# Side-chain recognition between a minibinder and 8-oxo-dGTP diphosphatase

The target, 8-oxo-dGTP diphosphatase from Paenibacillus (possibly a single domain of it): MLHLRKIHVALVWITDDAGNVLLVKNVKGDRTYWDLPGGAVEEGETFEQAAVREAREETGLHVVLTGLSSLREKIFSETGSHAVIVTFFAQITHGEMSCQGDPDQDIAELRWADMDTARRLMPALFEELRLSSAGDNYAYHGTV

The starting minibinder: GTYTVEEVVEVAREATADLDVSDEIREEIDRQAALIGESVAGAPKTPRILNLLRRVFARRALGLAAQ

In silico complex, binder last:
């Protein structure tokens, strides 16, 4: 019997005072893509602890989580994974922006983006987040 | 100055002082405040940070009280 491996992912929607969102540029092999800061929840962590840790590692910033943005699910057929993805709203308390703290060195760039820019840089994720925010915070996005 | 963990916990206690909640909920508020304090320690003591923390702790305490 084949069972899906459960993966818990925490993302952070970090905004500045102007309402721009902080994005990270990932480089994985020959792929590059923009995403929200975040990553897998590690053993012994809650979603919130992972969110704060990933923000610090990938962006150099310390944040406070201010609320739930969304809970999403995906099935990744290539890896056989069932992802539960929690995105938090967050505000910066301190730190200096840097992607050098990423343990995997997969983050090549950080960028503040207004909503039009975020839509252009992350069209799939932006659409997923819009669907999940249409009156509730949950979405299942099927198998990808 | 900058916040210590203990000072962040003090902000949480002040922000939630008016809530009439059980000892168990009080202990949970303190525990969450200490965890948040560990990531916030070193933040500048500005009105923006203070108001942010007050809002965060008030919301969390209300959520715990509603359980």

Nothing here was measured: every structure and every effect on binding is a prediction.

## Step 1. S39G

Ser39, in the binder's second helix, made a backbone hydrogen bond to His62 on a strand of the target. With glycine in its place, computed binding went down sharply, and the starting design remained the incumbent. The variant could not be placed reliably on the target. Glycine retains the backbone groups needed for the bond, but its flexibility may have loosened the helix that presented them.

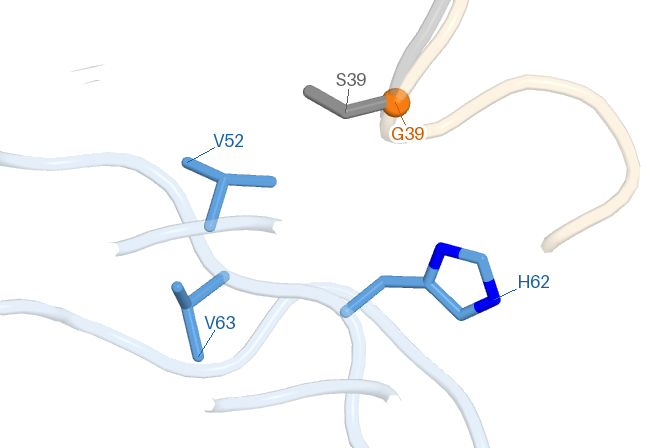
S39G overlaid on the earlier pose near target Val52, His62 and Val63, with the old side chain gray, the new one orange and target residues blue. Each close-up shows one of several predicted models, with close polar atoms joined by dashes; the text counts only contacts that most of the models share.

## Step 2. R48G

From the binder's third helix, Arg48 hydrogen-bonded to the backbone of target Ile92. The glycine variant was predicted to bind far worse and was dropped. No dependable complex emerged. The mutation removed a long hydrogen-bond donor and put a poor helix former in its place, and either change could have been responsible.

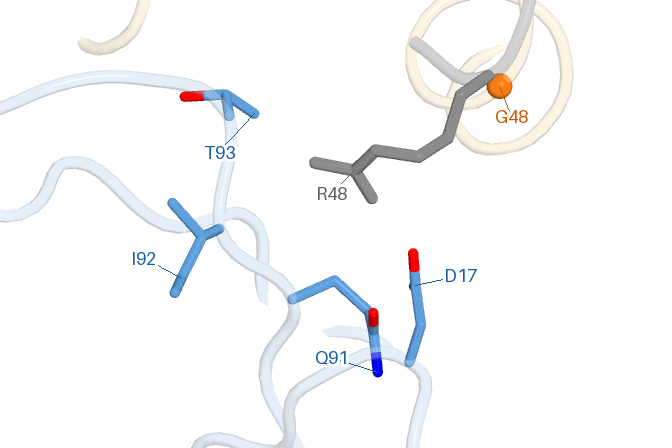
R48G superimposed on the earlier pose, with target Asp17, Gln91, Ile92 and Thr93.

## Step 3. V40I

Val40, in the binder's second helix, only grazed target Val64, Thr93 and His94. Isoleucine was predicted to be highly damaging, so valine stayed. The variant's position on the target was uncertain. Since isoleucine adds just one carbon, the light contact probably did not signal spare room, either against the target or within the binder.

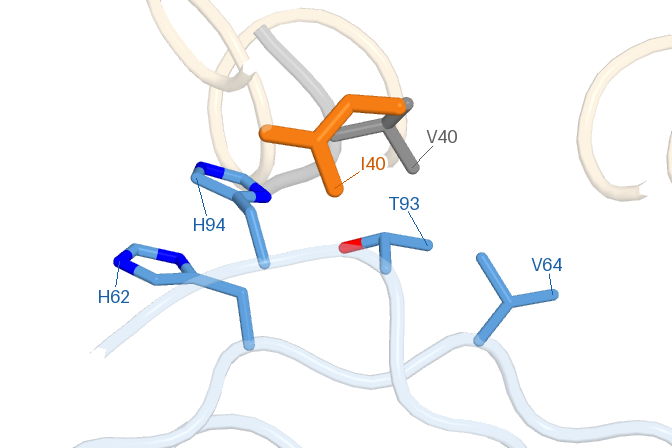
V40I overlaid on the earlier pose beside target His62, Val64, Thr93 and His94.

## Step 4. I49M

Ile49, in the binder's third helix, rested against target Thr93. Methionine was predicted to diminish binding and was not kept. It still lay against Thr93, and binder Leu52 even gained contact with target Val64. The contacts therefore did not explain the loss, although a flexible chain may have fitted less snugly than the compact, branched isoleucine.

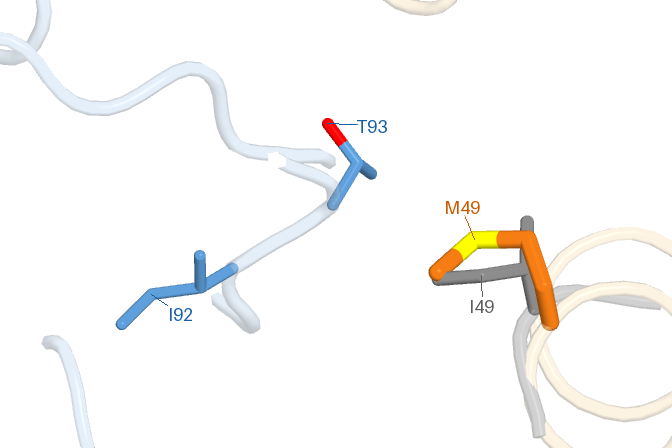
I49M with target Ile92 and Thr93.

## Step 5. L52F

Leu52, a turn further along the same binder helix, packed against target Gln91. Computed binding fell steeply with phenylalanine, leaving the incumbent unchanged. No convincing arrangement of the two proteins was found. Both residues are hydrophobic, so the likelier problem was the size and shape of a rigid, flat ring.

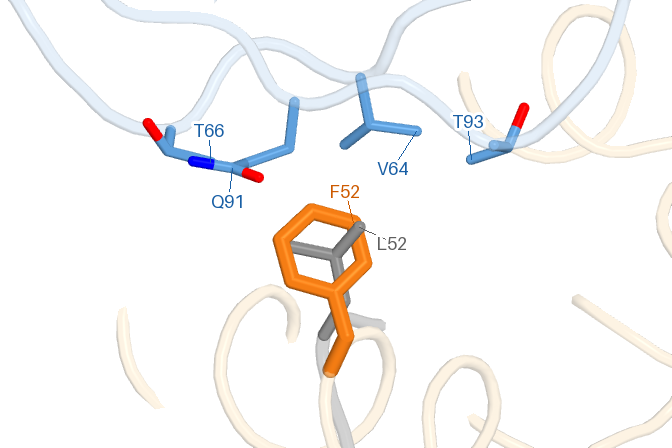
L52F among target Val64, Thr66, Gln91 and Thr93.

## Step 6. A43H

Ala43 sat in the loop between the binder's second and third helices, touching target Thr93 and His94. The histidine variant was predicted to bind much worse and was set aside. Its binding mode was unresolved. Alanine's methyl group allows a loop to approach closely, and an imidazole ring probably demanded more space than was available.

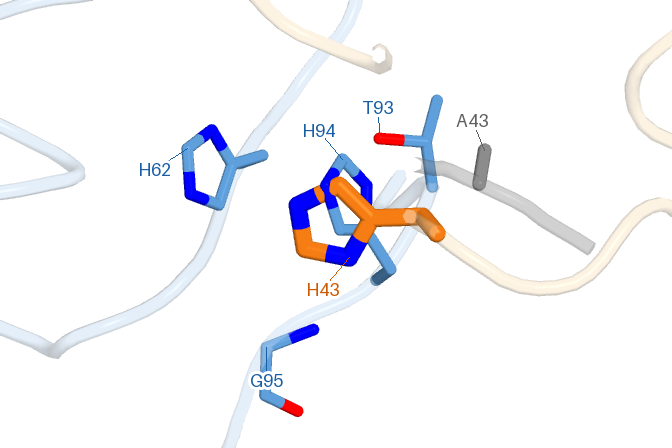
A43H superimposed on the earlier pose, with target His62, Thr93, His94 and Gly95.

## Step 7. A43T

Threonine next replaced binder Ala43 at its contact with target Thr93 and His94. This mutation was predicted to diminish binding greatly, and alanine was retained. Thr43 preserved the packing and added a hydrogen bond to His94, but the backbone hydrogen bond from binder Ala41 to His94 disappeared. The branched side chain may have nudged the loop, gaining its own bond at the cost of a more useful one.

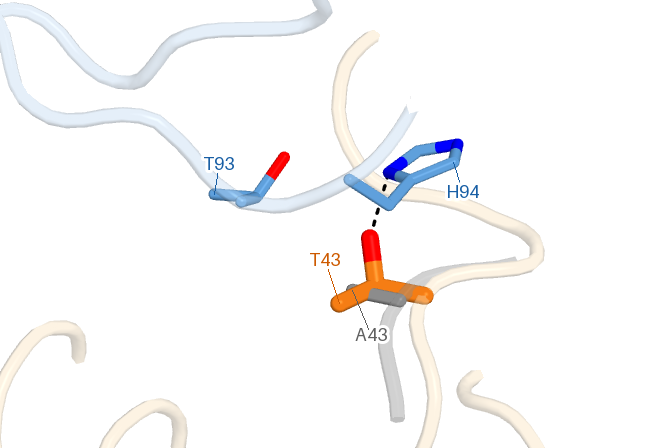
A43T beside target Thr93 and His94.

## Step 8. I49L

Binder Ile49, which packed on target Thr93, was exchanged for its isomer leucine. Computed binding went down, and the incumbent stood. Leucine maintained the contact, while binder Ser39 gained a hydrogen bond to the backbone of target Val63, so the contacts again gave no explanation. Isoleucine branches next to the backbone, unlike leucine and methionine, and that shape may have mattered.

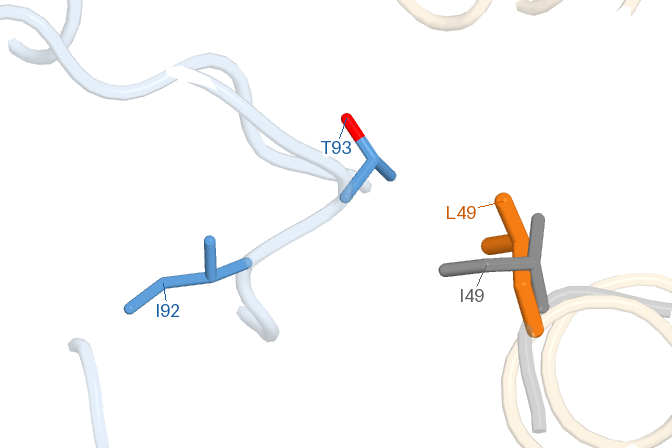
I49L with target Ile92 and Thr93.

## Step 9. A43K

Lysine took the place of Ala43, the binder loop residue lying against target Thr93 and His94. It was predicted to be severely damaging and was discarded. The variant had no well-defined placement on the target. Even a flexible side chain seemed too large here, and a charge confined in a close contact could have added to the cost.

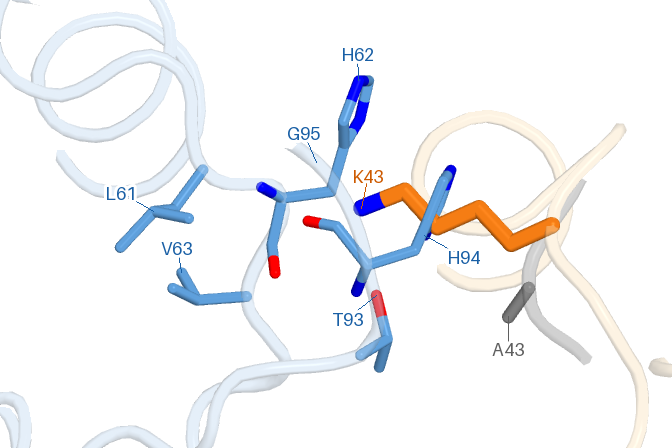
A43K overlaid on the earlier pose, with target Leu61, His62, Val63, Thr93, His94 and Gly95.

## Step 10. A43D

Aspartate brought a short, negatively charged side chain to the site where binder Ala43 met target Thr93 and His94. Computed binding dropped sharply, and the starting design stayed the incumbent. The complex could not be modelled with confidence. With both charges, a ring and a small polar group all disfavored, limited space was the simplest common explanation.

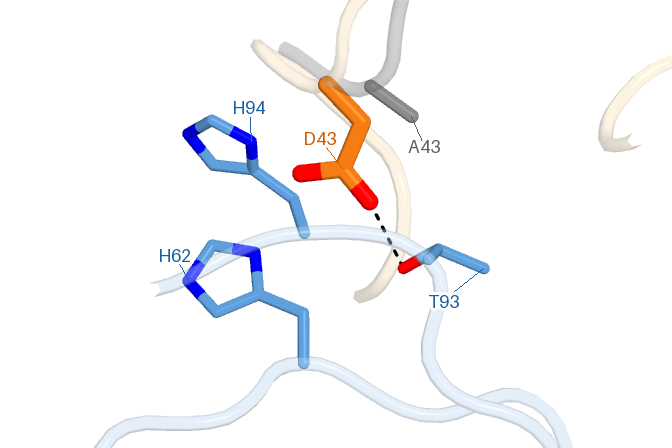
A43D near target His62, Thr93 and His94.

## Step 11. S39Q

Binder Ser39, whose backbone bonded to target His62, was changed to glutamine. The mutation was predicted to be tolerated, with binding about the same, and was not carried forward. Gln39 kept the backbone bond and reached Val52 on a target helix, while binder Val40 settled against target Thr93. The position apparently had room for a longer side chain, but the added packing brought no evident benefit.

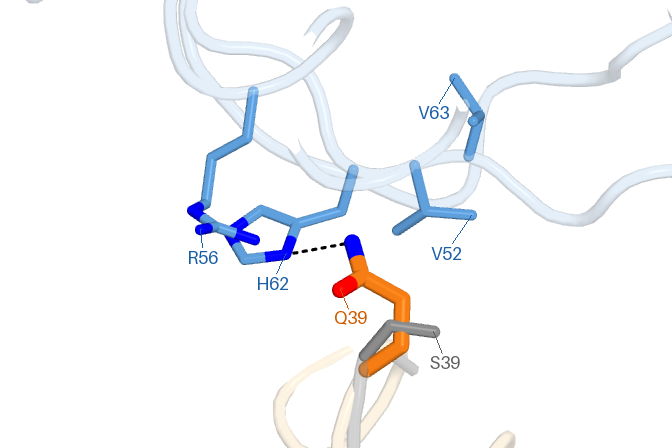
S39Q with target Val52, Arg56, His62 and Val63.

## Step 12. S39N

Asparagine, one methylene shorter than glutamine, replaced binder Ser39 at the backbone bond to target His62. It was predicted to boost binding, and the variant became the incumbent. Asn39 retained that bond and packed on target Val52, while its side chain hydrogen-bonded to His62 and to the backbone of Val63. Because glutamine had also reached Val52, the gain probably came from the shorter amide meeting these polar partners at a suitable distance.

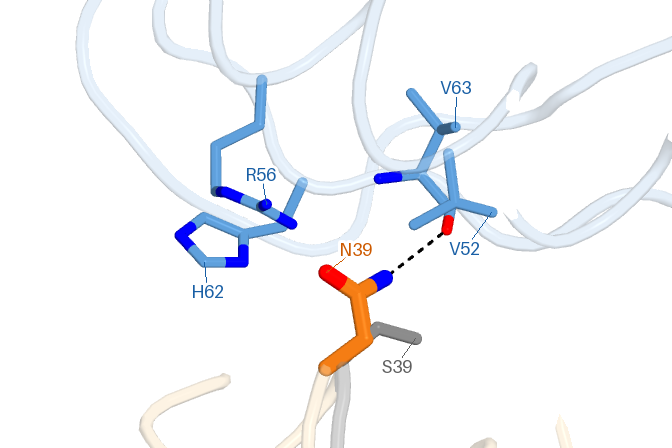
S39N with target Val52, Arg56, His62 and Val63.

## Step 13. G37A

Gly37, in the binder's second helix, had no lasting contact with the target. When alanine was introduced on the S39N background, computed binding was essentially unchanged, and the incumbent was kept. Ala37 likewise made no steady contact, though binder Leu52 now touched target Val64. Alanine generally stabilizes helices relative to glycine, but any such effect did not show in predicted binding.

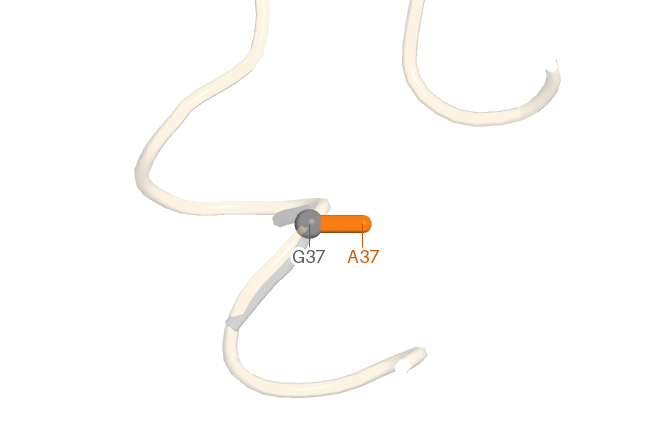
G37A, with no target residue near enough to be drawn.

## Step 14. R59P

Arg59, in the binder's third helix, hydrogen-bonded to the backbone of target Thr66. With proline there, the design was predicted to bind far worse than the incumbent and was abandoned. Pro59 made no persistent contact, the binder shifted on the target, and the salt bridge between binder Arg60 and target Glu48 was lost. Proline lacks both arginine's donor groups and a backbone NH, so it probably removed an anchor and distorted the helix as well.

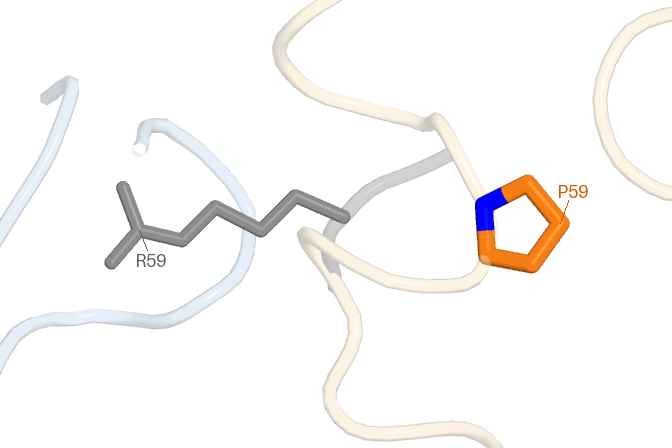
R59P with the old binder laid onto the new pose and no target residue near enough to be drawn.

## Step 15. L52H

Histidine was substituted for binder Leu52, the residue packed against target Gln91. Computed binding went down by a wide margin, so leucine remained. His52 still touched Gln91, and the contacts alone did not account for the decline. Taken with phenylalanine, the result suggested that a flat ring, polar or not, was a poor substitute for leucine's branched aliphatic shape.

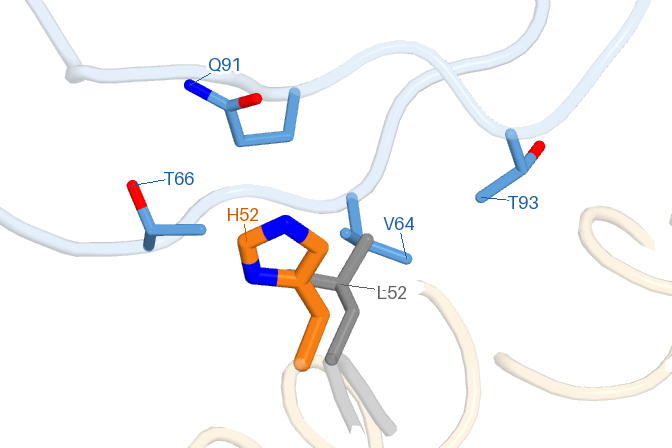
L52H among target Val64, Thr66, Gln91 and Thr93.

## Step 16. V9R

Val9, in the binder's first helix, made no sustained contact with the target. Arginine was predicted to be advantageous, and this variant became the incumbent, carrying S39N with it. Arg9 formed no steady target contact either, although binder Val56 extended its packing from target Val64 to Thr66. The effect was presumably indirect, perhaps through helix stability or overall charge, and the contacts did not establish its cause.

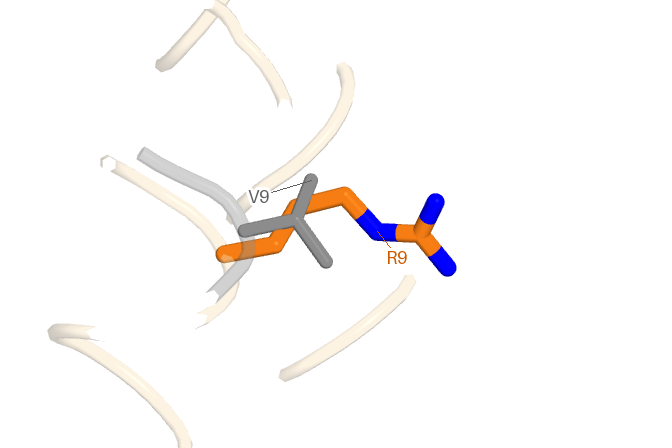
V9R, with no target residue near enough to be drawn.

## The final design

The best design overall was V9R/S39N, which was predicted to bind better than the starting minibinder and had a confidently modelled interface.

Its sequence: GTYTVEEVREVAREATADLDVSDEIREEIDRQAALIGENVAGAPKTPRILNLLRRVFARRALGLAAQ

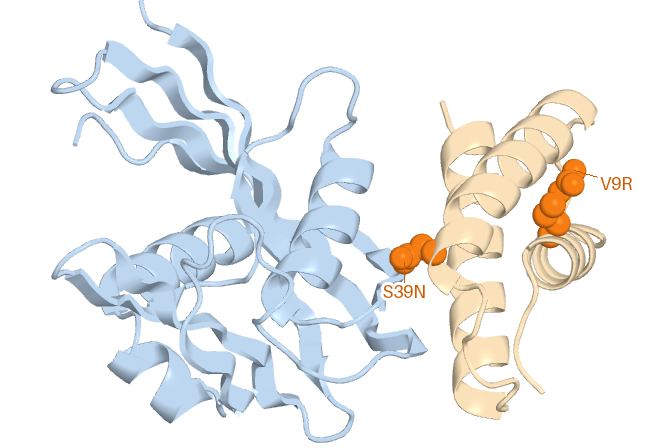
The whole final complex, with the target pale blue, the binder pale orange and the side chains changed by V9R/S39N as orange spheres.

## What the target wants from a binder

The predictions favored a binder that combined close packing with hydrogen bonds to the target's strands, along His62 to Thr66 and Gln91 to His94. At binder position 39 they preferred asparagine, whose short amide reached target His62 and the backbone of Val63. In the binder loop they favored alanine at 43, lying against target Thr93 and His94, with the Ala41 backbone bond to His94 intact. Valine was preferred to isoleucine at nearby position 40.

On the binder's third helix, the predictions favored branched aliphatic side chains: Ile49 against target Thr93 and Leu52 against target Gln91. Flanking them, binder Arg48 and Arg59 bonded to the target backbone at Ile92 and Thr66. These arginines appeared worth keeping, though they were compared only with glycine and proline. Binder Val56, packed on target Val64 and Thr66, and binder Arg60, paired with target Glu48, completed the interface but were never varied. Away from the interface, arginine was favored over valine at binder position 9.

The predictions argued against glycine at binder positions 39 and 48, proline at 59, larger side chains at 40 and 43, rings at 52, and methionine or leucine at 49. An added contact did not by itself raise computed binding, and the one interface mutation that raised it supplied new hydrogen bonds while preserving those already there.